# Nanobody substitutions against an Arcicella nucleotidyltransferase domain-containing protein

The target is a nucleotidyltransferase domain-containing protein from Arcicella.

Target sequence: MVDKAFIIKDFTETMKNHYGDRLSKIILYGSYARGDFNEESDIDFLVLLNDEEVRTSKEILNTYKLLYHLTLENNIEISLSAASQKKYELATKAFYRFIKNEGITVYE

Starting nanobody, numbered sequentially along the chain: EVQLVESGGGQVETGGSLRLSCQASGSTSSIFAMAWFRQRPGKEREFVATIYSSDDSTTYGSSVKGRFTISRDNAKSTVYLQMNSLKPEDTAVYYCYARGRYDDSWGQGTQVTVSS

Folding the sequences together gives this model.
Amino acid sequence: MVDKAFIIKDFTETMKNHYGDRLSKIILYGSYARGDFNEESDIDFLVLLNDEEVRTSKEILNTYKLLYHLTLENNIEISLSAASQKKYELATKAFYRFIKNEGITVYE
Amino acid sequence: EVQLVESGGGQVETGGSLRLSCQASGSTSSIFAMAWFRQRPGKEREFVATIYSSDDSTTYGSSVKGRFTISRDNAKSTVYLQMNSLKPEDTAVYYCYARGRYDDSWGQGTQVTVSS
């Protein structure tokens, strides 16, 4: 049984601890933001960093053990995307437009 | 390194109460969350409760919500688990867990046995 509020709190505290002052914002998106999730759904987070250059693959590599522990502790799949806050603000890609329209900011 | 020492376990009858304590020592300034997990015989370790250092907010596993309360001593790195309305299915080894900036740590566990 998944407690959405618990997952969001735990993820947020973990990212705050890992990134410190580099962390700008965390946005929940996808089915958990819309409210149409099920037991099989990933919970999708976008982590915005103050870094000028951010690569999602690098940030996943740097945090996968932290996310693995969160997944085991919360019995859910967590999907992380990462981007520069500055580039996110300027972005016109469909992916980011989608998040800007329906994402829920859970940390700023 | 952080060292965790649990205490307060024991045997209690159904409906009774116990209070567990966990004292953290060592490099405790980096701890951002402390939690309790439990392991019932033959089962995987499962989440019980967490308290976060940033705002003292708490979260609970669904099987214990409303019956268990996690808290901490505001002057120390000591965490408590108040367990009320205990049931035989609460019988387990209870583990203290600390998450820090650089590492995590587990206690050795304390046995809680709830007799019917």
């Amino acid at each position: 049984m998944v407690d959405k509020a618990f997952i969001i709190k735990d993820f947020t505290e973990t990212m705050k601890n890992h990134y410190g002052d580099r962390l700008s914002k965390i946005i929940l998106y996808g089915s958990y933001a819309r409210g149409d999730f099920n037991e099989e759904s990933d919970i999708d987070f976008l982590v915005l960093l103050n870094d000028e250059e951010v690569r999602t693959s690098k940030e996943i590599l740097n945090t996968y053990k932290l996310l693995y522990h969160l997944t085991l502790e919360n019995n859910i799949e967590i999907s992380l995307s990462a981007a520069s806050q500055k580039k996110y603000e300027l972005a016109t890609k469909a992916f980011y437009r989608f998040i800007k329209n329906e994402g829920i900011t859970v940390y700023e | 390194e952080v060292q965790l020492v649990e205490s307060g376990g024991g045997q209690v009858e159904t409906g009774g109460s116990l209070r567990l304590s966990c004292q953290a020592s060592g490099s405790t300034s980096s701890i951002f969350a402390m939690a309790w997990f439990r392991q019932r015989p033959g089962k995987e370790r499962e989440f019980v409760a967490t308290i976060y250092s940033s705002d003292d907010s708490t979260t609970y596993g669904s099987s214990v919500k409303g019956r268990f309360t996690i808290s901490r001593d505001n002057a120390k790195s000591t965490v408590y688990l108040q367990m009320n309305s205990l049931k035989p299915e609460d019988t387990a080894v209870y583990y203290c867990y600390a998450r820090g900036r650089y590492d995590d740590s587990w206690g050795q566990g304390t046995q809680v046995t709830v007799s019917s």

All structures and binding effects described here are computed predictions, not experimental measurements.

## Step 1: S to E at position 54 and G to M at position 100

With S to E at position 54 in CDR2 and G to M at position 100 in CDR3, predicted binding is weaker. Neither the starting nanobody nor this variant can be placed reliably on the target, so no contacts explain the difference. The starting design remains the parent sequence, on which the next substitution is made.

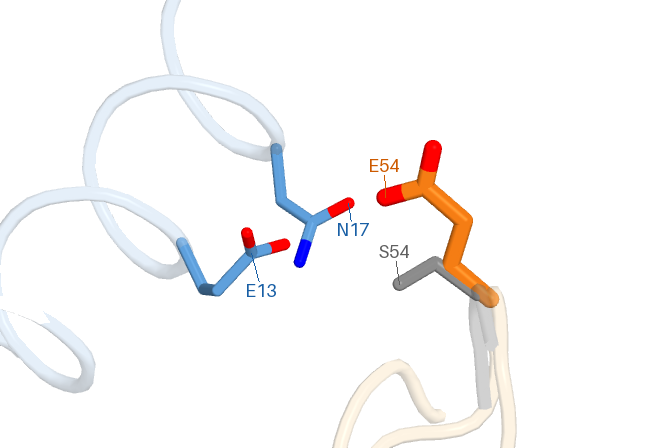
S to E at position 54 near target E13 and N17, with the old binder overlaid on the new pose (old side chain gray, new orange, target residues blue). Only one of the repeated predictions is pictured each time, with dashes for its possible hydrogen bonds; some don't hold up in repeat predictions, and the text doesn't count them.

## Step 2: Y to F at position 52

Changing Y to F at position 52 in CDR2 gives a predicted loss. The substitution removes a hydroxyl and keeps the aromatic ring, but the pose is still uncertain and offers no explanation. The parent sequence keeps Y52.

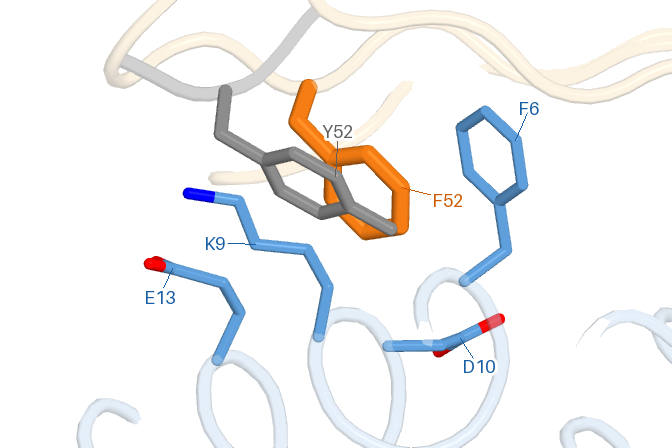
Y to F at position 52, with target F6, K9, D10 and E13.

## Step 3: Y to F at position 97 and G to P at position 100

Combining Y to F at position 97 with G to P at position 100, both in CDR3, leaves predicted binding about the same. Binder F97 finds no consistent partner, and P100 only grazes target N17 and L66. Neither substitution is kept.

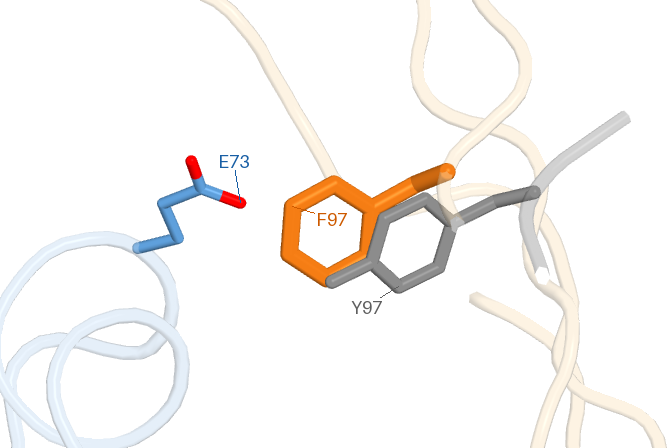
Y to F at position 97, with target E73.

## Step 4: Y to F at position 52 and T to G at position 59

When Y to F at position 52 is paired with T to G at position 59, both in CDR2, the modelled interaction gets stronger. A defined pose emerges, with binder F52 lying against target F6, K9, D10 and E13, and G59 just reaching target F6. The F52 ring can cover both an aromatic neighbor and the carbon stems of charged side chains.

F52 alone gave a predicted loss in step 2, so the benefit seems to need the change at position 59, which is not tested alone. The double variant becomes the parent sequence.

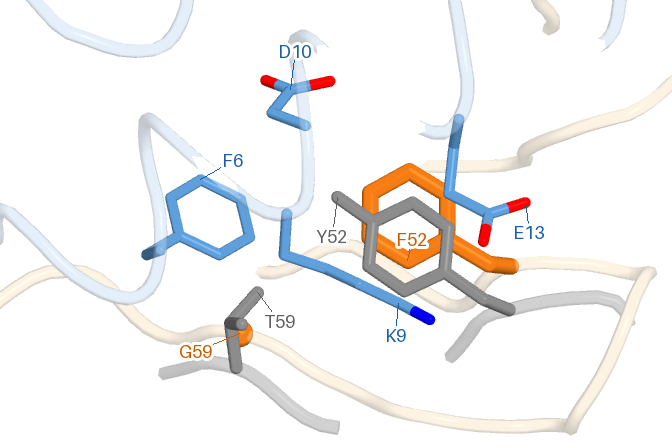
Y to F at position 52 and T to G at position 59, with target F6, K9, D10 and E13.

## Step 5: G to A at position 100

G to A at position 100 makes little difference to predicted binding. Binder G100 has no regular contact, and the added methyl group merely brushes target N17, probably burying too little surface to matter. G100 stays.

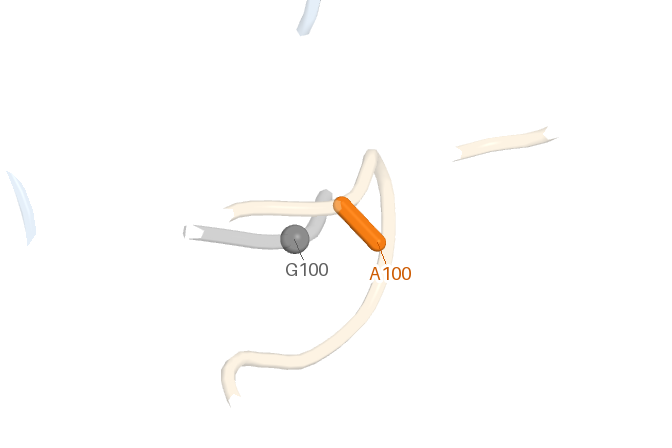
G to A at position 100, with no target residue close enough to draw.

## Step 6: G to W at position 59

Substituting G to W at position 59 produces a large predicted gain. Where glycine hardly reached target F6, the broad indole ring rests against target A5, F6 and K9. A methyl group, an aromatic ring and a lysine's carbon chain make a plausible seat for tryptophan.

The pose also shifts, bringing binder F32 against target E13, so part of the gain may arise away from the substitution. W59 joins the parent sequence.

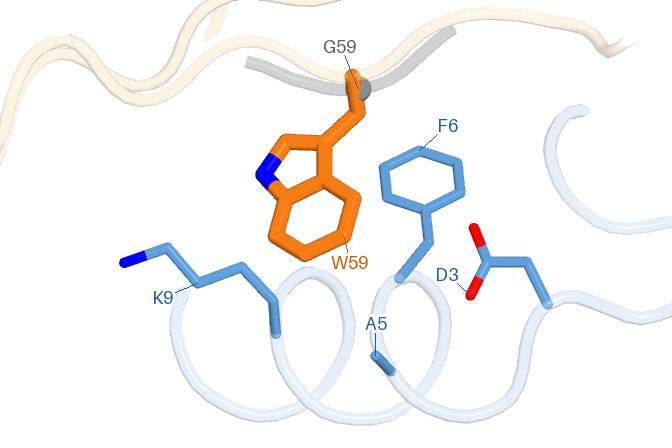
G to W at position 59, with target D3, A5, F6 and K9.

## Step 7: A to S at position 33

After A to S at position 33 in CDR1, the modelled interaction is essentially unchanged. Neither side chain touches the target consistently, so the new hydroxyl appears to have nothing there to bond with. The parent sequence retains A33.

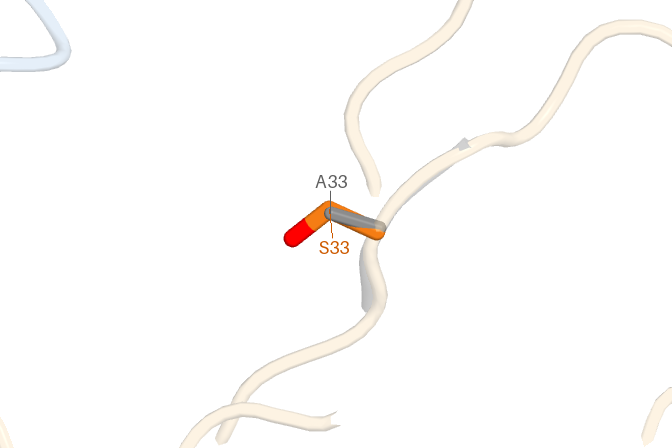
A to S at position 33, with no target residue within drawing range.

## Step 8: S to R at position 54

With S to R at position 54, predicted binding is much weaker. Binder S54 hydrogen bonds to target E13, whereas the arginine variant has no reliable pose. Arginine could in principle pair with glutamate, but this site may suit a short hydrogen-bond donor better than a long charged chain. S54 stays.

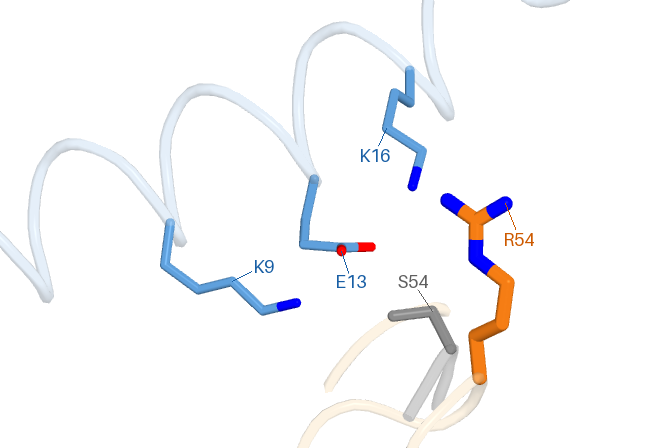
S to R at position 54, overlaid on the earlier pose, with target K9, E13 and K16.

## Step 9: F to K at position 32 and D to P at position 55

Together, F to K at position 32 in CDR1 and D to P at position 55 in CDR2 cause a large predicted loss. In the parent sequence, F32 covers target E13, T14 and N17, while D55 forms a salt bridge with target K9. The variant gives up both the ring and the acid, and its placement becomes uncertain. Either change could be responsible, and both are dropped.

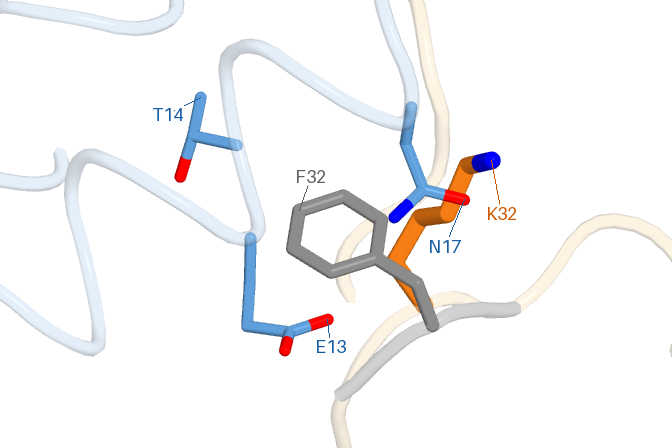
F to K at position 32, overlaid on the earlier pose, with target E13, T14 and N17.

## Step 10: F to L at position 32

The modelled interaction gets much weaker with F to L at position 32 alone. Leucine is still hydrophobic, yet the variant no longer settles into a dependable pose. This suggests that the helical surface at target E13, T14 and N17 needs the size or flat face of the ring. F32 is retained.

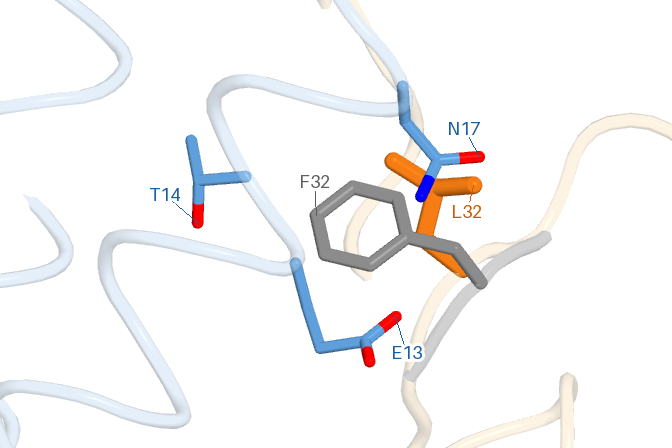
F to L at position 32, overlaid on the earlier pose, with target E13, T14 and N17.

## Step 11: S to G at position 54 and R to Y at position 101

S to G at position 54, made with R to Y at position 101 in CDR3, brings a large predicted loss. Glycine has no hydroxyl, and the hydrogen bond to target E13 disappears. Binder R101 lightly touched target N17 and H18, but Y101 lies against target L61 and Y64 in a different pose.

Those new contacts apparently do not make up for the arrangement that is lost, though the two substitutions cannot be judged separately. Neither is carried forward.

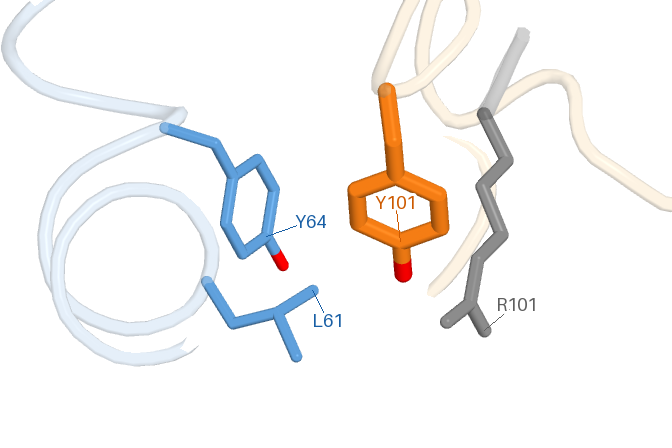
R to Y at position 101, with the old binder overlaid on the new pose and target L61 and Y64 drawn.

## Step 12: Y to F at position 97

Predicted binding holds roughly level with Y to F at position 97 alone. Binder Y97 both leans on target H69 and hydrogen bonds to it; phenylalanine keeps only the ring contact. Meanwhile, binder R101 gains a hydrogen bond to the backbone of target N17. The hydroxyl seems dispensable, or its loss is offset. The parent sequence is unchanged.

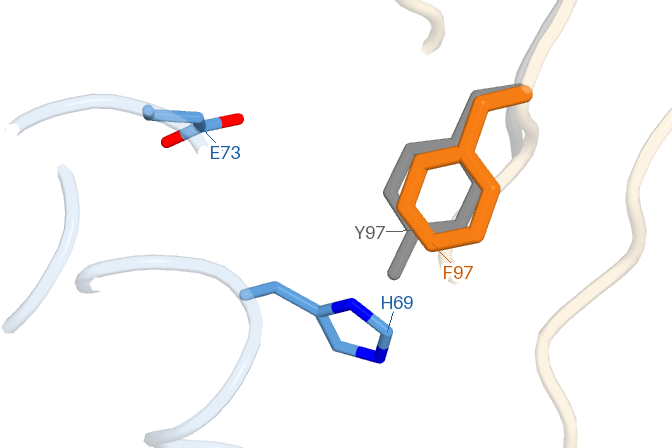
Y to F at position 97, with target H69 and E73.

## Step 13: F to S at position 32

For F to S at position 32, the result is a large predicted loss. Serine is probably too small to replace the ring over target E13, T14 and N17, and no trustworthy pose remains. Together with the leucine result, this points to a need for a broad aromatic side chain. F32 stays.

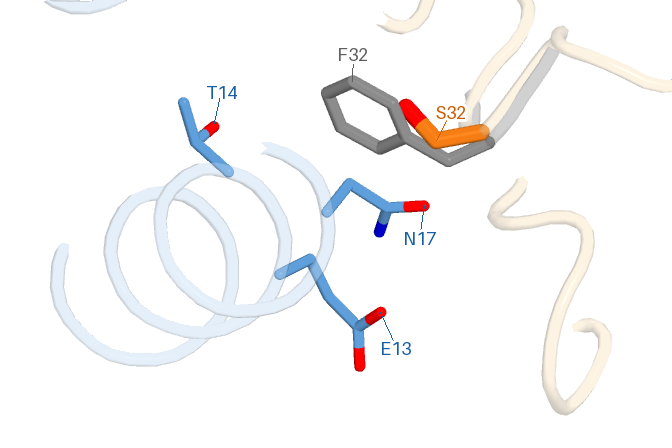
F to S at position 32, overlaid on the earlier pose, with target E13, T14 and N17.

## Step 14: S to E at position 57

S to E at position 57 in CDR2 makes predicted binding weaker. Serine only skims target K9, while glutamate lies along it and forms a salt bridge, so the contacts do not explain the loss. One possibility is that binder D55 already pairs with this lysine, and another acid nearby costs more in repulsion and lost hydration than it returns. S57 is kept.

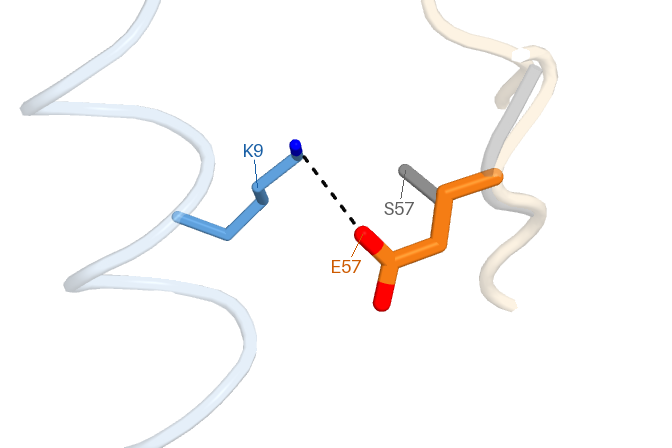
S to E at position 57, with target K9.

## Step 15: F to L at position 52

With F to L at position 52, the modelled interaction gets much weaker. Binder F52 spans target F6, K9, D10 and E13, but the leucine variant cannot be positioned with confidence. A smaller, branched side chain probably covers this patch poorly. A ring alone is no guarantee, since the early designs with Y52 or F52 alongside T59 also lacked a clear pose. F52 remains.

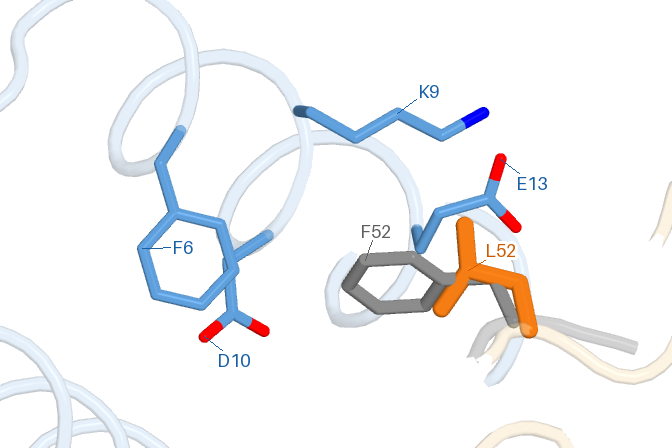
F to L at position 52, overlaid on the earlier pose, with target F6, K9, D10 and E13.

## Step 16: Y to T at position 97

Changing Y to T at position 97 yields a large predicted gain. Threonine gives up tyrosine's hydrogen bond and close fit with target H69, keeping only a light touch. The new contacts appear elsewhere: binder framework residue F37 meets target H69 and L72, and T50 in CDR2 hydrogen bonds to target E73.

A likely reading is that the bulky ring held this target helix away from the nanobody. That also fits step 12, where phenylalanine kept the bulk and changed little. T97 enters the parent sequence.

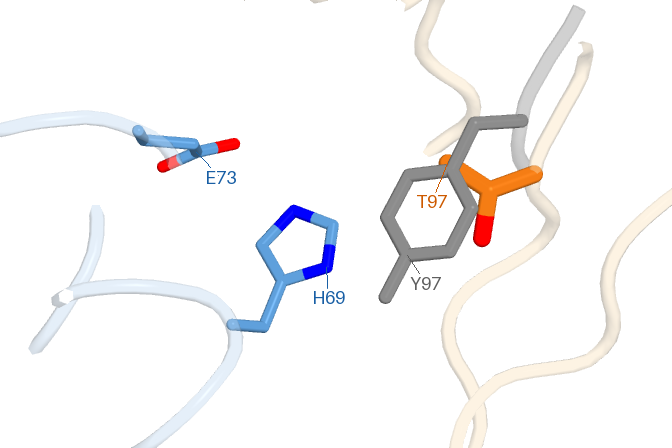
Y to T at position 97, with target H69 and E73.

## Step 17: S to K at position 30

S to K at position 30 in CDR1 has little effect on predicted binding. The backbone of binder S30 hydrogen bonds to target N17, whereas K30 makes only glancing contact with it. That bond appears to contribute little. The parent sequence keeps S30.

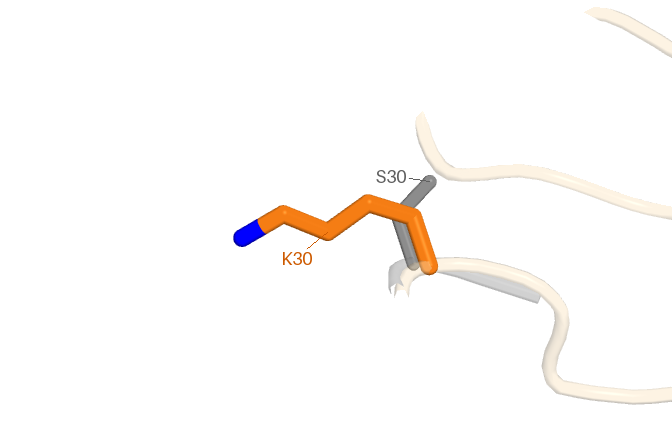
S to K at position 30, with no target residue near enough to show.

## Step 18: F to R at position 52 and W to T at position 59

Predicted binding is much weaker after F to R at position 52 and W to T at position 59. Both rings that meet target F6 and K9 are removed, along with their contacts to target A5, D10 and E13, and the pose becomes unreliable. Any attraction between arginine and the target's acids seems insufficient to compensate. The loss cannot be divided between the substitutions, and both are discarded.

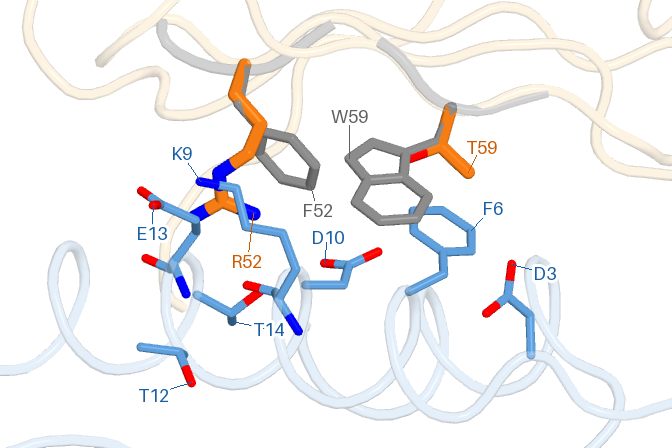
F to R at position 52 and W to T at position 59, overlaid on the earlier pose, with target D3, F6, K9, D10, T12, E13 and T14.

## Step 19: D to I at position 104

With D to I at position 104 in CDR3, the modelled interaction stays about the same. Aspartate touches and hydrogen bonds to target H69, while isoleucine makes nonpolar contact with target K65, L66 and H69. Binder T97 also fits more closely against H69, but binder R99 loses its hydrogen bond to that residue. The added packing and lost polar contacts appear to cancel, and D104 stays.

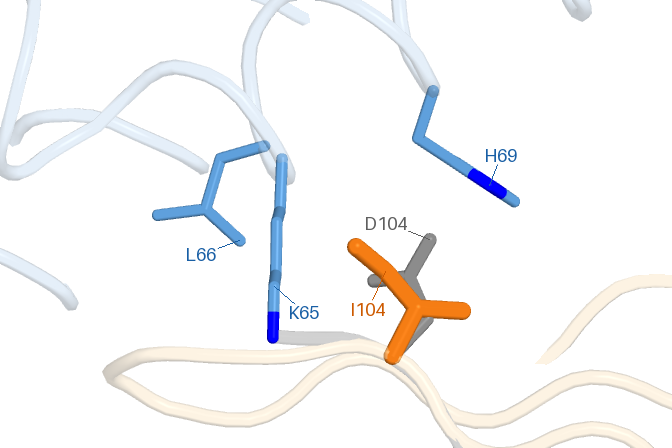
D to I at position 104, with target K65, L66 and H69.

## The best design

The best design comes from step 16 and carries Y to F at position 52, T to W at position 59 and Y to T at position 97. Its predicted binding is much stronger than the starting nanobody's, and its interface is modelled with confidence.

Final sequence: EVQLVESGGGQVETGGSLRLSCQASGSTSSIFAMAWFRQRPGKEREFVATIFSSDDSTWYGSSVKGRFTISRDNAKSTVYLQMNSLKPEDTAVYYCTARGRYDDSWGQGTQVTVSS

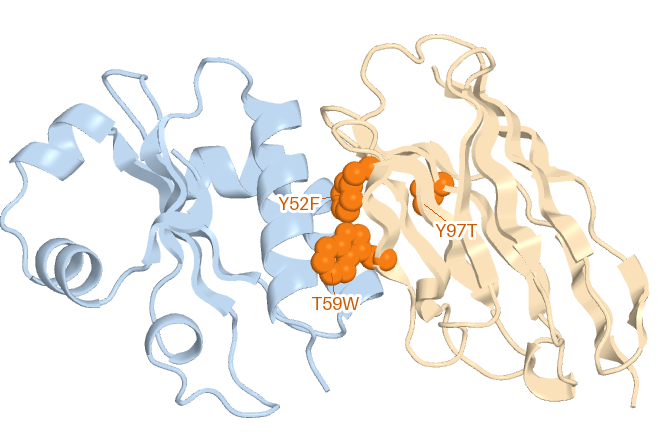
The whole final complex, with the target pale blue, the binder pale orange and side chains that differ from the start as orange spheres.

## What this target wants from a binder

Along the target's helical stretch from A5 to H18, the predictions favor aromatic side chains: binder W59 over A5, F6 and K9, F52 over F6, K9, D10 and E13, and F32 over E13, T14 and N17. Short polar residues accompany them, with binder S54 hydrogen bonding to target E13 and D55 pairing with target K9.

Along the target's other helical stretch, from K65 to E73, the predictions favor a small residue such as threonine at binder position 97. With it, binder F37 reaches target H69, L72 and E73, and T50 bonds to E73. Framework residues F47 and W106 add contact with target F6 and E73, and with L72, respectively.

CDR3 links the two stretches. Binder R99 forms salt bridges with target D10 and E73 and hydrogen bonds with T14 and H69. Binder R101 and Y102 meet target H18, and D103 pairs with target K65. None of these four is substituted alone, so their individual importance is uncertain. Binder positions 30, 33, 100 and 104 tolerate the single substitutions tried without a predicted gain.

The predictions argue against giving up the rings at binder positions 32, 52 and 59, keeping a bulky ring at 97, placing arginine at 54, or adding an acid at 57 beside target K9.